Fitting an antibody to sugar fermentation stimulation protein B

The surface this antibody covers is a patch of helices and connecting loops, with aromatic and aliphatic side chains set among charged ones. It belongs to sugar fermentation stimulation protein B, a Ner-like protein from Enterobacterales, and the sequence here may be just one domain of it. Every structure is a model, and computation alone decides whether binding rises, falls or holds.

Target: MNNVRNDWHQADIIAALRKRGTTLAAVSREAGLSSSTLANTLSRPWPKGEWIIANYLEIYPSEIWPSCYFDS

Starting antibody Fv: VH: EVQLVESGGVLVKPGGSLKLSCAASGFTISSYPMSWVRQTPEKRLEWVATIVIFGNIIYYTDDVKGRFTVSRDNARNNLFLQMSHLRSEDTGIYYCSRGKKRPFPSFWGRGTTLTVSS VL: DIQMTQSPTSLSVSVGETVTITCRISENIYNLLAWYQQKEGKSPQLLVYATSKRADGVPSRFSGSGSGTQYSLKINSLQSEDFGNYYCQHSLGLPRTFGGGTKVEIK

This is the structural model for those sequences.
């Protein structure tokens, strides 16, 4: 299996959101959270936070964090 | 023009097997998350399965795990739903859908009807 | 699983009236709520995503709102083409549960 990707770096997640005209802080507030809550998710896994970010990037969390889903 | 055309829905007895097809045109199915969603005779919508862009990950709703298998034929641009051990509660209209990925909208096929009845 | 309770189950209304459909959720879904419209004999079509964002081509008379565990779809000055079924759906995790539907029909 040569197609397994590494997890996205935090910088890539932030850049992808900015290319869509938004920020982690803005997404966090739209989700009803404090501005910093989703940034904290990038350093400590929180499955619901991962789904929030993935929804805004219009992909599935397993495409951003393969290590959490492939288990191998 | 984007099109999704489902086919293969028929009357099947309980315990039977069936393969549904979804022919896609106007886009490449391997570039989008693709889903199967069914609508019961009572008009309820139920998510069935999703295959993500990598094609190695397929998510199923719990009551179809072990009975249903999703696959793609990228060369023919087709999505499939192989079903076995069919039950009466599997009866419904089966839609193939392409997830939203801006700037591209979500898109649903017109559905194919499966009836599971003795 | 996240449970979605949609109300009312049906509405009989006249063209020009304002309609509100409510979706209550068993847990916080962080505004990850979509609304679909299904006209008679057609497949569902996305109207609203992320609570309040209209899909392309959706008229401004459709508006979504809400937060936490309660969300609403409002149709201002309903038009004859708006009759049909409406469904809410969450996208926080799997399964992506739908509400039971609301039939909007002409009085």
């Amino acid at each position: 299996m040569n197609n397994v990707r590494n997890d996205w770096h935090q910088a890539d997640i932030i850049a992808a959101l900015r290319k869509r005209g938004t920020t982690l802080a803005a997404v966090s507030r739209e989700a009803g959270l404090s501005s910093s809550t989703l940034a904290n998710t990038l350093s400590r896994p929180w499955p619901k936070g991962e789904w929030i970010i993935a929804n805004y990037l219009e992909i599935y969390p397993s495409e951003i964090w393969p290590s959490c889903y492939f288990d191998s | 023009e984007v099109q999704l055309v489902e086919s293969g829905g028929v009357l099947v007895k309980p315990g039977g097997s069936l393969k549904l097809s979804c022919a896609a045109s106007g886009f490449t199915i391997s570039s989008y998350p693709m889903s199967w969603v069914r609508q019961t005779p009572e008009k309820r919508l139920e998510w069935v399965a999703t295959i993500v862009i990598f094609g190695n990950i397929i998510y199923y709703t719990d009551d179809v795990k072990g009975r249903f298998t999703v696959s793609r034929d990228n060369a023919r641009n087709n999505l499939f739903l192989q079903m076995s051990h069919l039950r009466s509660e599997d009866t419904g209209i089966y839609y193939c859908s392409r997830g939203k990925k801006r700037p591209f909208p979500s898109f649903w096929g017109r559905g194919t009807t499966l009836t599971v009845s003795s | 699983d996240i449970q979605m309770t949609q109300s009312p189950t049906s509405l009989s209304v006249s063209v020009g009236e304002t309609v509100t459909i409510t979706c209550r959720i068993s847990e916080n879904i962080y505004n990850l709520l979509a609304w679909y419209q299904q006209k008679e004999g057609k497949s569902p079509q996305l109207l609203v995503y992320a609570t309040s964002k209209r899909a392309d081509g959706v008229p401004s008379r459709f508006s979504g709102s809400g937060s936490g565990t309660q969300y609403s779809l409002k149709i201002n000055s309903l038009q004859s083409e708006d009759f049909g079924n409406y469904y809410c759906q969450h996208s926080l995790g799997l399964p992506r549960t739908f509400g039971g539907g609301t039939k909007v029909e002409i009085k």

Antibody residues are marked HC (heavy chain) or LC (light chain) and numbered sequentially along each chain. Unmarked residues belong to the target. Each round modifies the baseline, meaning the best design so far.

Problem: What does HC Val52→Leu do in CDR-H2?

Solution: It underperforms the baseline by a wide margin in silico and is dropped. The valine rests against Tyr60, whereas the leucine variant yields no reliable model of the complex. A longer side chain may be hard to accommodate with the surrounding residues as they stand.

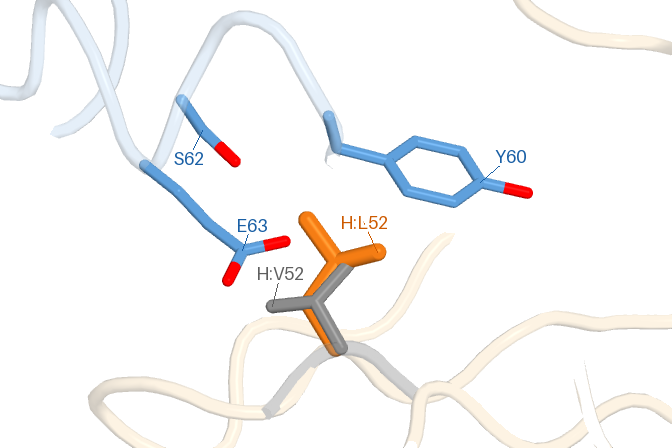
HC Val52→Leu, laid onto the earlier design's pose near Tyr60, Ser62 and Glu63, with the old side chain gray, the new one orange and target residues blue. Dashes in these pictures mark polar contacts in a single prediction; only those that persist from model to model count as bonds in the text.

Problem: How does HC Ile53→Asp/HC Lys100→Tyr fare?

Solution: The pair roughly matches the baseline in silico and is not kept. The aspartate puts a negative charge near Glu63, which the isoleucine touched. In CDR-H3, the tyrosine gives up the lysine's salt bridge to Glu58 and finds no lasting partner. Both changes look unfavorable, so the tie suggests that neither original contact is essential.

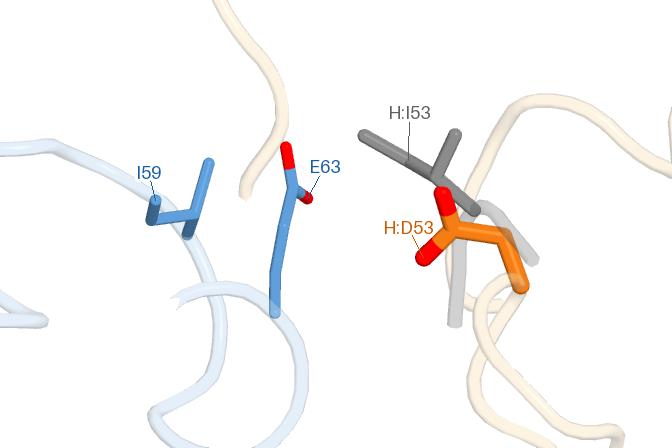
HC Ile53→Asp beside Ile59 and Glu63.

Problem: What comes of HC Pro33→Ser in CDR-H1?

Solution: This variant outperforms in silico and becomes the baseline. Serine lies against Tyr60, just as proline did, but HC Tyr59 now also meets Tyr60 and Tyr69. Removing the rigid proline ring may let the neighboring loops settle closer to these aromatic residues.

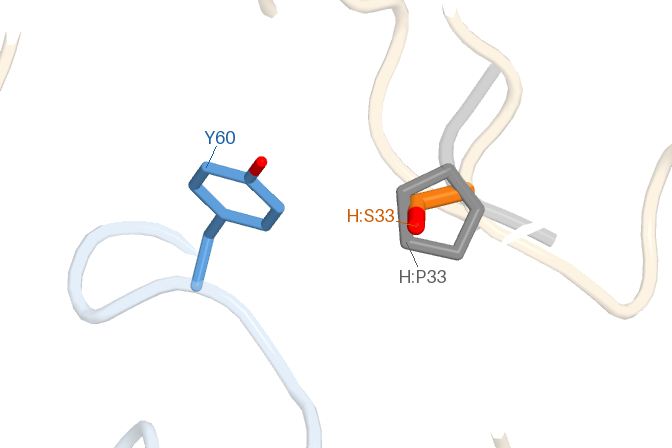
HC Pro33→Ser next to Tyr60.

Problem: How does CDR-L3 respond to LC Ser91→Val/LC Leu92→Ile?

Solution: The result is severe underperformance in silico, and both are discarded. In the baseline, the serine hydrogen-bonds to Asn55 through its side chain and backbone, while the leucine leans on Lys48. The variant has no dependable pose. Valine cannot hydrogen-bond through its side chain, which is a plausible cause, though the substitutions are not tested separately.

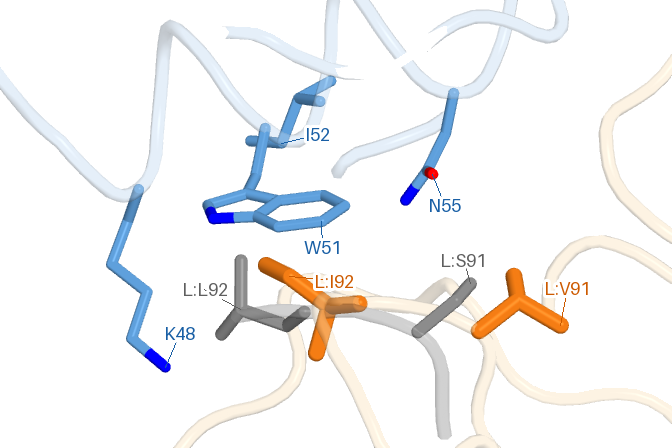
LC Ser91→Val/LC Leu92→Ile with Lys48, Trp51, Ile52 and Asn55.

Problem: What happens with HC Pro103→Ala in CDR-H3?

Solution: It underperforms in silico, so the proline stays. Alanine reaches Glu58, where proline had no consistent contact, and HC Arg102 moves away from the like-charged Arg20. However, HC Lys100 loses its salt bridge to Glu58, and HC Tyr59 leaves Tyr69. In this background, the proline may be supporting contacts made by other residues.

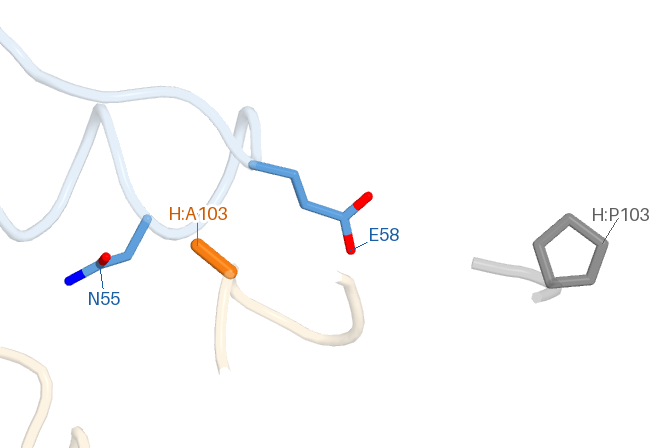
HC Pro103→Ala near Asn55 and Glu58, with the old binder laid onto the new pose.

Problem: What is the effect of HC Phe54→Glu/LC Tyr30→Trp?

Solution: In silico, the pair underperforms badly and is set aside. The phenylalanine touches Arg5 and Glu63, and the tyrosine, in CDR-L1, nestles among Ala31, Leu33, Lys48 and Ile52. No trustworthy complex emerges for the variant. Glutamate could repel Glu63, tryptophan could be too large for the tyrosine's niche, or both.

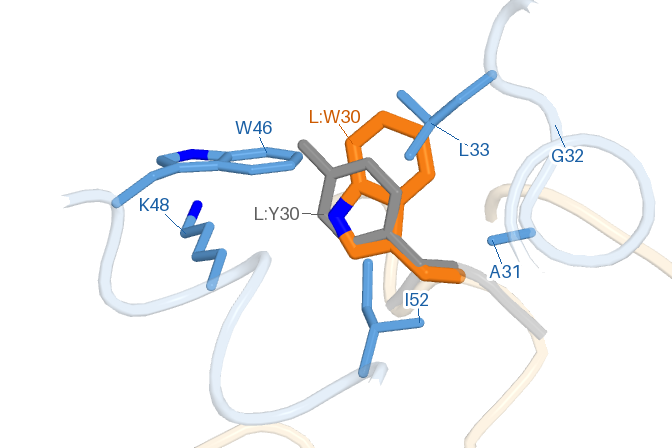
LC Tyr30→Trp among Ala31, Gly32, Leu33, Trp46, Lys48 and Ile52.

Problem: Where does HC Ile53→Asn/LC Tyr30→Asn lead?

Solution: It leads to a design that greatly underperforms in silico and is not retained. The isoleucine's contact with Glu63 and the tyrosine's niche are both altered, and the pose becomes uncertain. Since HC position 53 accepted aspartate earlier, suspicion falls on the light chain, where a small polar asparagine would cover little of the largely nonpolar surface around Leu33 and Ile52.

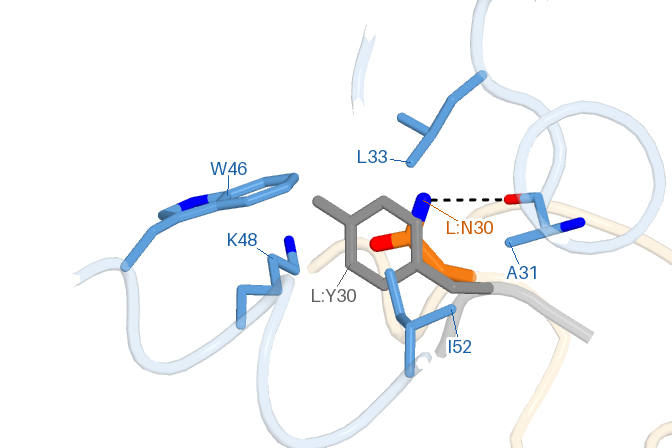
LC Tyr30→Asn with Ala31, Leu33, Trp46, Lys48 and Ile52.

Problem: How does HC Thr50→Ile/HC Val52→Leu/LC Leu32→Ile compare?

Solution: The trio heavily underperforms the baseline in silico, and none is carried forward. Originally the threonine meets Tyr60, the valine Tyr60 and Glu63, and the leucine Ile52 and Asn55. The variant cannot be placed with confidence. HC Val52→Leu had a similar effect alone, so this round says little about its companions.

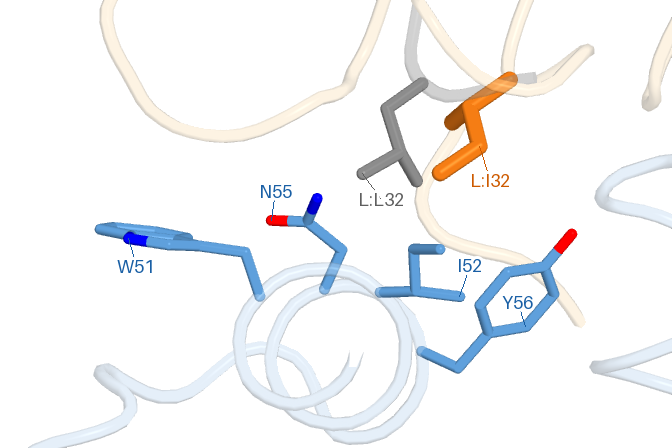
LC Leu32→Ile near Trp51, Ile52, Asn55 and Tyr56.

Problem: What follows from HC Ser33→Leu/HC Ile53→Arg/HC Pro103→Ala?

Solution: Together they outperform in silico, and all enter the baseline. Leucine extends the serine's contact with Tyr60 to Glu58 and Ile59. Arginine replaces simple contact with Glu63 by a salt bridge and also lies along Ile59. Alanine meets Asn55 and Glu58, which the proline did not steadily reach.

Nearby, HC Thr50 gains a hydrogen bond to Tyr60. A backbone hydrogen bond to Glu58 passes from HC Arg102 to HC Lys101, and HC Arg102 leaves Arg20 and pairs with Glu30. HC Lys100 loses its salt bridge. Better nonpolar coverage and charge pairing may explain the gain, but no single substitution can claim it. The alanine, unfavorable alone, shows why context matters.

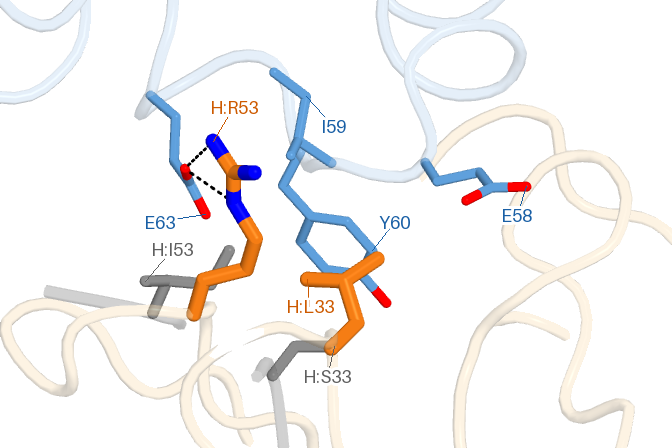
HC Ser33→Leu/HC Ile53→Arg against Glu58, Ile59, Tyr60 and Glu63.

Problem: What do HC Val52→Asn/LC Ala50→Asn bring?

Solution: They underperform sharply in silico and are left behind. In CDR-L2, asparagine hydrogen-bonds to Glu30, which the alanine only grazed. The heavy-chain asparagine, however, loses the valine's contact with Tyr60. HC Arg102 also loses a hydrogen bond to Tyr56, and LC Asn31 slips off Ala31. The new hydrogen bond apparently cannot offset these changes.

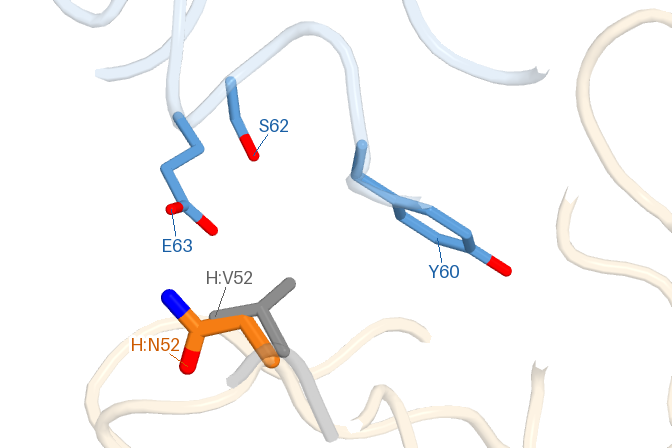
HC Val52→Asn near Tyr60, Ser62 and Glu63.

Problem: What does LC Leu92→Phe change?

Solution: The variant underperforms in silico, and leucine remains. The ring keeps contact with Lys48 and adds Ile52, while HC Arg53 and HC Ile57 gain packing against Glu63 and Tyr69, respectively. But LC Tyr30 parts from Lys48, HC Leu33 from Glu58 and HC Val52 from Tyr60. The extra bulk seems to shift the fit across both chains.

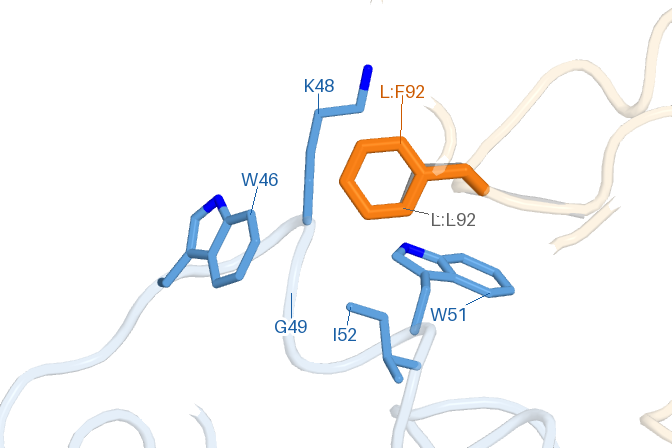
LC Leu92→Phe with Trp46, Lys48, Gly49, Trp51 and Ile52.

Problem: How does HC Phe54→Tyr perform?

Solution: It draws about level in silico, leaving the baseline unchanged. Phenylalanine only brushes Glu63 at this stage, and tyrosine touches Asn2 instead. The position appears peripheral enough that an added hydroxyl matters little.

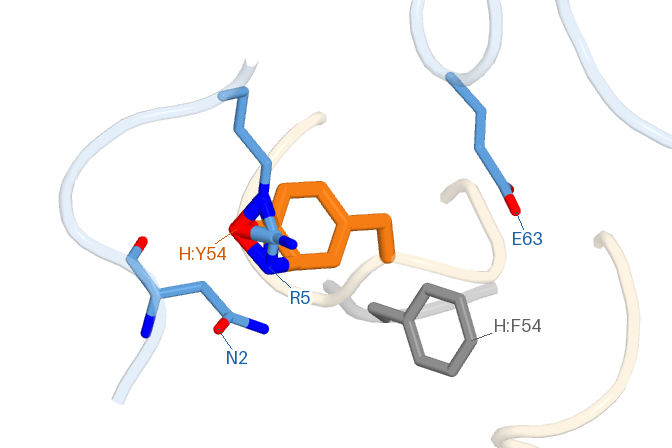
HC Phe54→Tyr near Asn2, Arg5 and Glu63.

Problem: What results from HC Leu33→Ile/HC Lys100→Gly?

Solution: The pair outperforms in silico and forms the new baseline. Isoleucine keeps Tyr60 but lets go of Glu58 and Ile59, while glycine, like the lysine before it, scarcely reaches Glu58. HC Arg53 gains packing on Glu63, HC Val52 leaves Tyr60, and HC Lys101 loses its backbone bond to Glu58. These contacts do not readily explain the gain. Glycine may help CDR-H3 adopt a more comfortable shape.

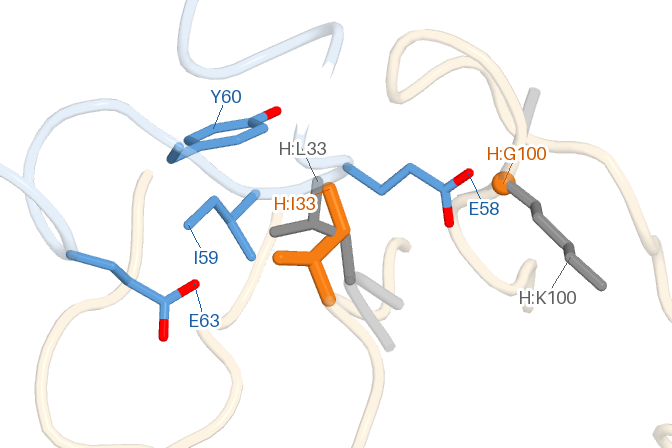
HC Leu33→Ile/HC Lys100→Gly with Glu58, Ile59, Tyr60 and Glu63.

Problem: What does the reversion HC Ile33→Leu do?

Solution: Performance in silico is essentially unchanged, so isoleucine stays. Leucine touches Ile59 as well as Tyr60. HC Val52 moves from Glu63 to Tyr60, and packing on Glu63 passes from HC Arg53 to HC Phe54. With the two isomers about equivalent, HC Lys100→Gly is the likelier source of the previous gain.

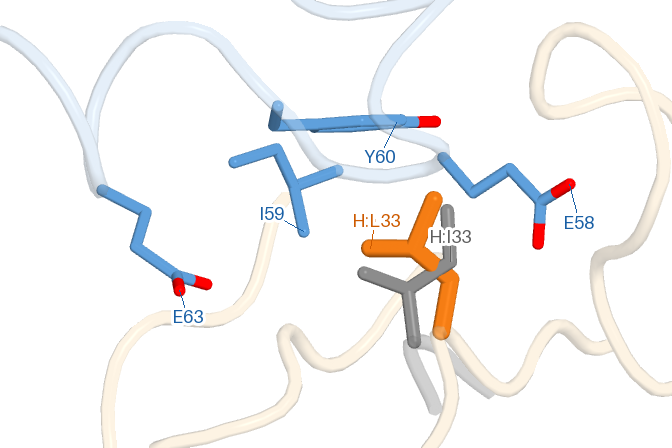
HC Ile33→Leu beside Glu58, Ile59, Tyr60 and Glu63.

Problem: How does HC Val52→Leu/HC Gly99→Pro/LC Ser91→Asn turn out?

Solution: The combination is on a par with the baseline in silico and is not adopted. Leucine adds Tyr60 to the valine's contact with Glu63. Proline just skims Glu58, where glycine had no steady partner, and asparagine preserves the serine's hydrogen bonds to Asn55. LC Lys53 gains packing on Glu30, and LC Arg96 on Trp51. Leucine at HC position 52 is therefore tolerable here, perhaps because its surroundings have changed since the earlier attempts.

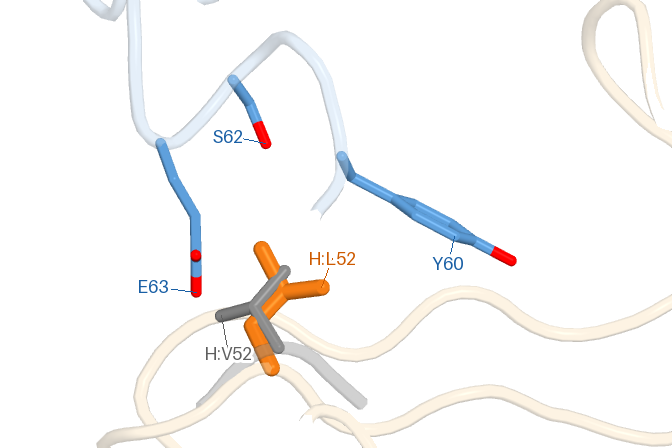
HC Val52→Leu with Tyr60, Ser62 and Glu63.

Problem: What is the outcome of HC Tyr59→Phe/LC Leu32→Ile/LC Leu92→Ile?

Solution: This set underperforms in silico and is discarded. Phenylalanine still meets Tyr60 and Tyr69, but without a hydroxyl it touches Ser62 instead of hydrogen-bonding to it. LC Ile32 keeps the leucine's contact with Ile52, and LC Ile92 adds Ile52 to Lys48. Meanwhile, LC Ser91 loses its side-chain bond to Asn55. With packing largely preserved, the lost hydrogen bonds are the likely cost, though no substitution is isolated.

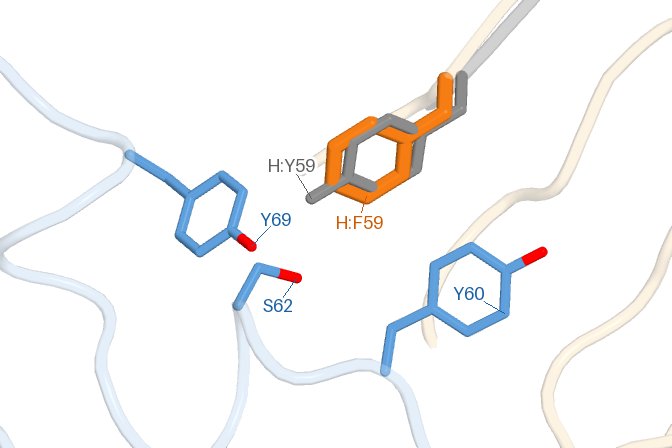
HC Tyr59→Phe beside Tyr60, Ser62 and Tyr69.

The best design overall comes from round 13. It carries HC Pro33→Ile/HC Ile53→Arg/HC Lys100→Gly/HC Pro103→Ala and an unchanged light chain. It far outperforms the starting antibody in silico, and its interface is predicted with confidence.

Final design: VH: EVQLVESGGVLVKPGGSLKLSCAASGFTISSYIMSWVRQTPEKRLEWVATIVRFGNIIYYTDDVKGRFTVSRDNARNNLFLQMSHLRSEDTGIYYCSRGGKRAFPSFWGRGTTLTVSS VL: DIQMTQSPTSLSVSVGETVTITCRISENIYNLLAWYQQKEGKSPQLLVYATSKRADGVPSRFSGSGSGTQYSLKINSLQSEDFGNYYCQHSLGLPRTFGGGTKVEIK

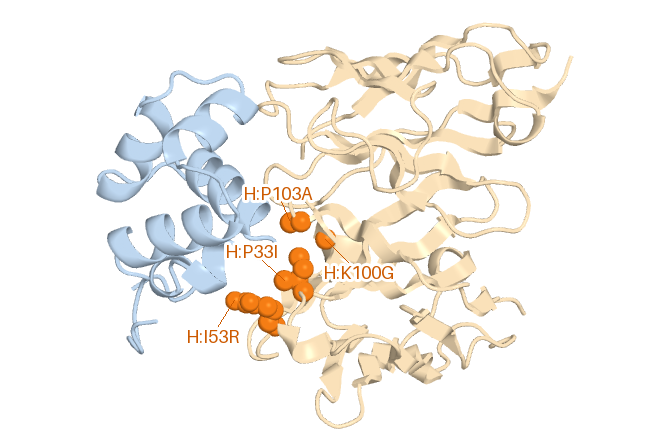
The whole final complex, with the target pale blue, the binder pale orange and side chains that differ from the start as orange spheres.

The predictions favor a binder that surrounds Tyr60, here with HC Ile33, HC Thr50, HC Tyr59, LC Leu94 and LC Arg96. HC position 33 suits either isoleucine or leucine, and HC Tyr59 supplies a ring for Tyr69 and a hydroxyl for Ser62. In the light chain, they favor tyrosine at position 30 for the niche around Leu33, Trp46 and Ile52, leucine at 92, and a small polar side chain at 91 to hydrogen-bond with Asn55.

The favored design also pairs opposite charges: HC Arg53 with Glu63, HC Arg102 with Glu30 and LC Glu27 with Lys48. A salt bridge to Glu58 appears dispensable, and small residues at HC positions 100 and 103 work well in this setting. The models argue against extra bulk at LC position 92 and, less directly, against replacing LC Tyr30 or removing the hydrogen bonds to Asn55 and Ser62. At HC position 52, valine is the safest predicted choice, since asparagine appears only in a much poorer design and leucine depends on the rest of the antibody.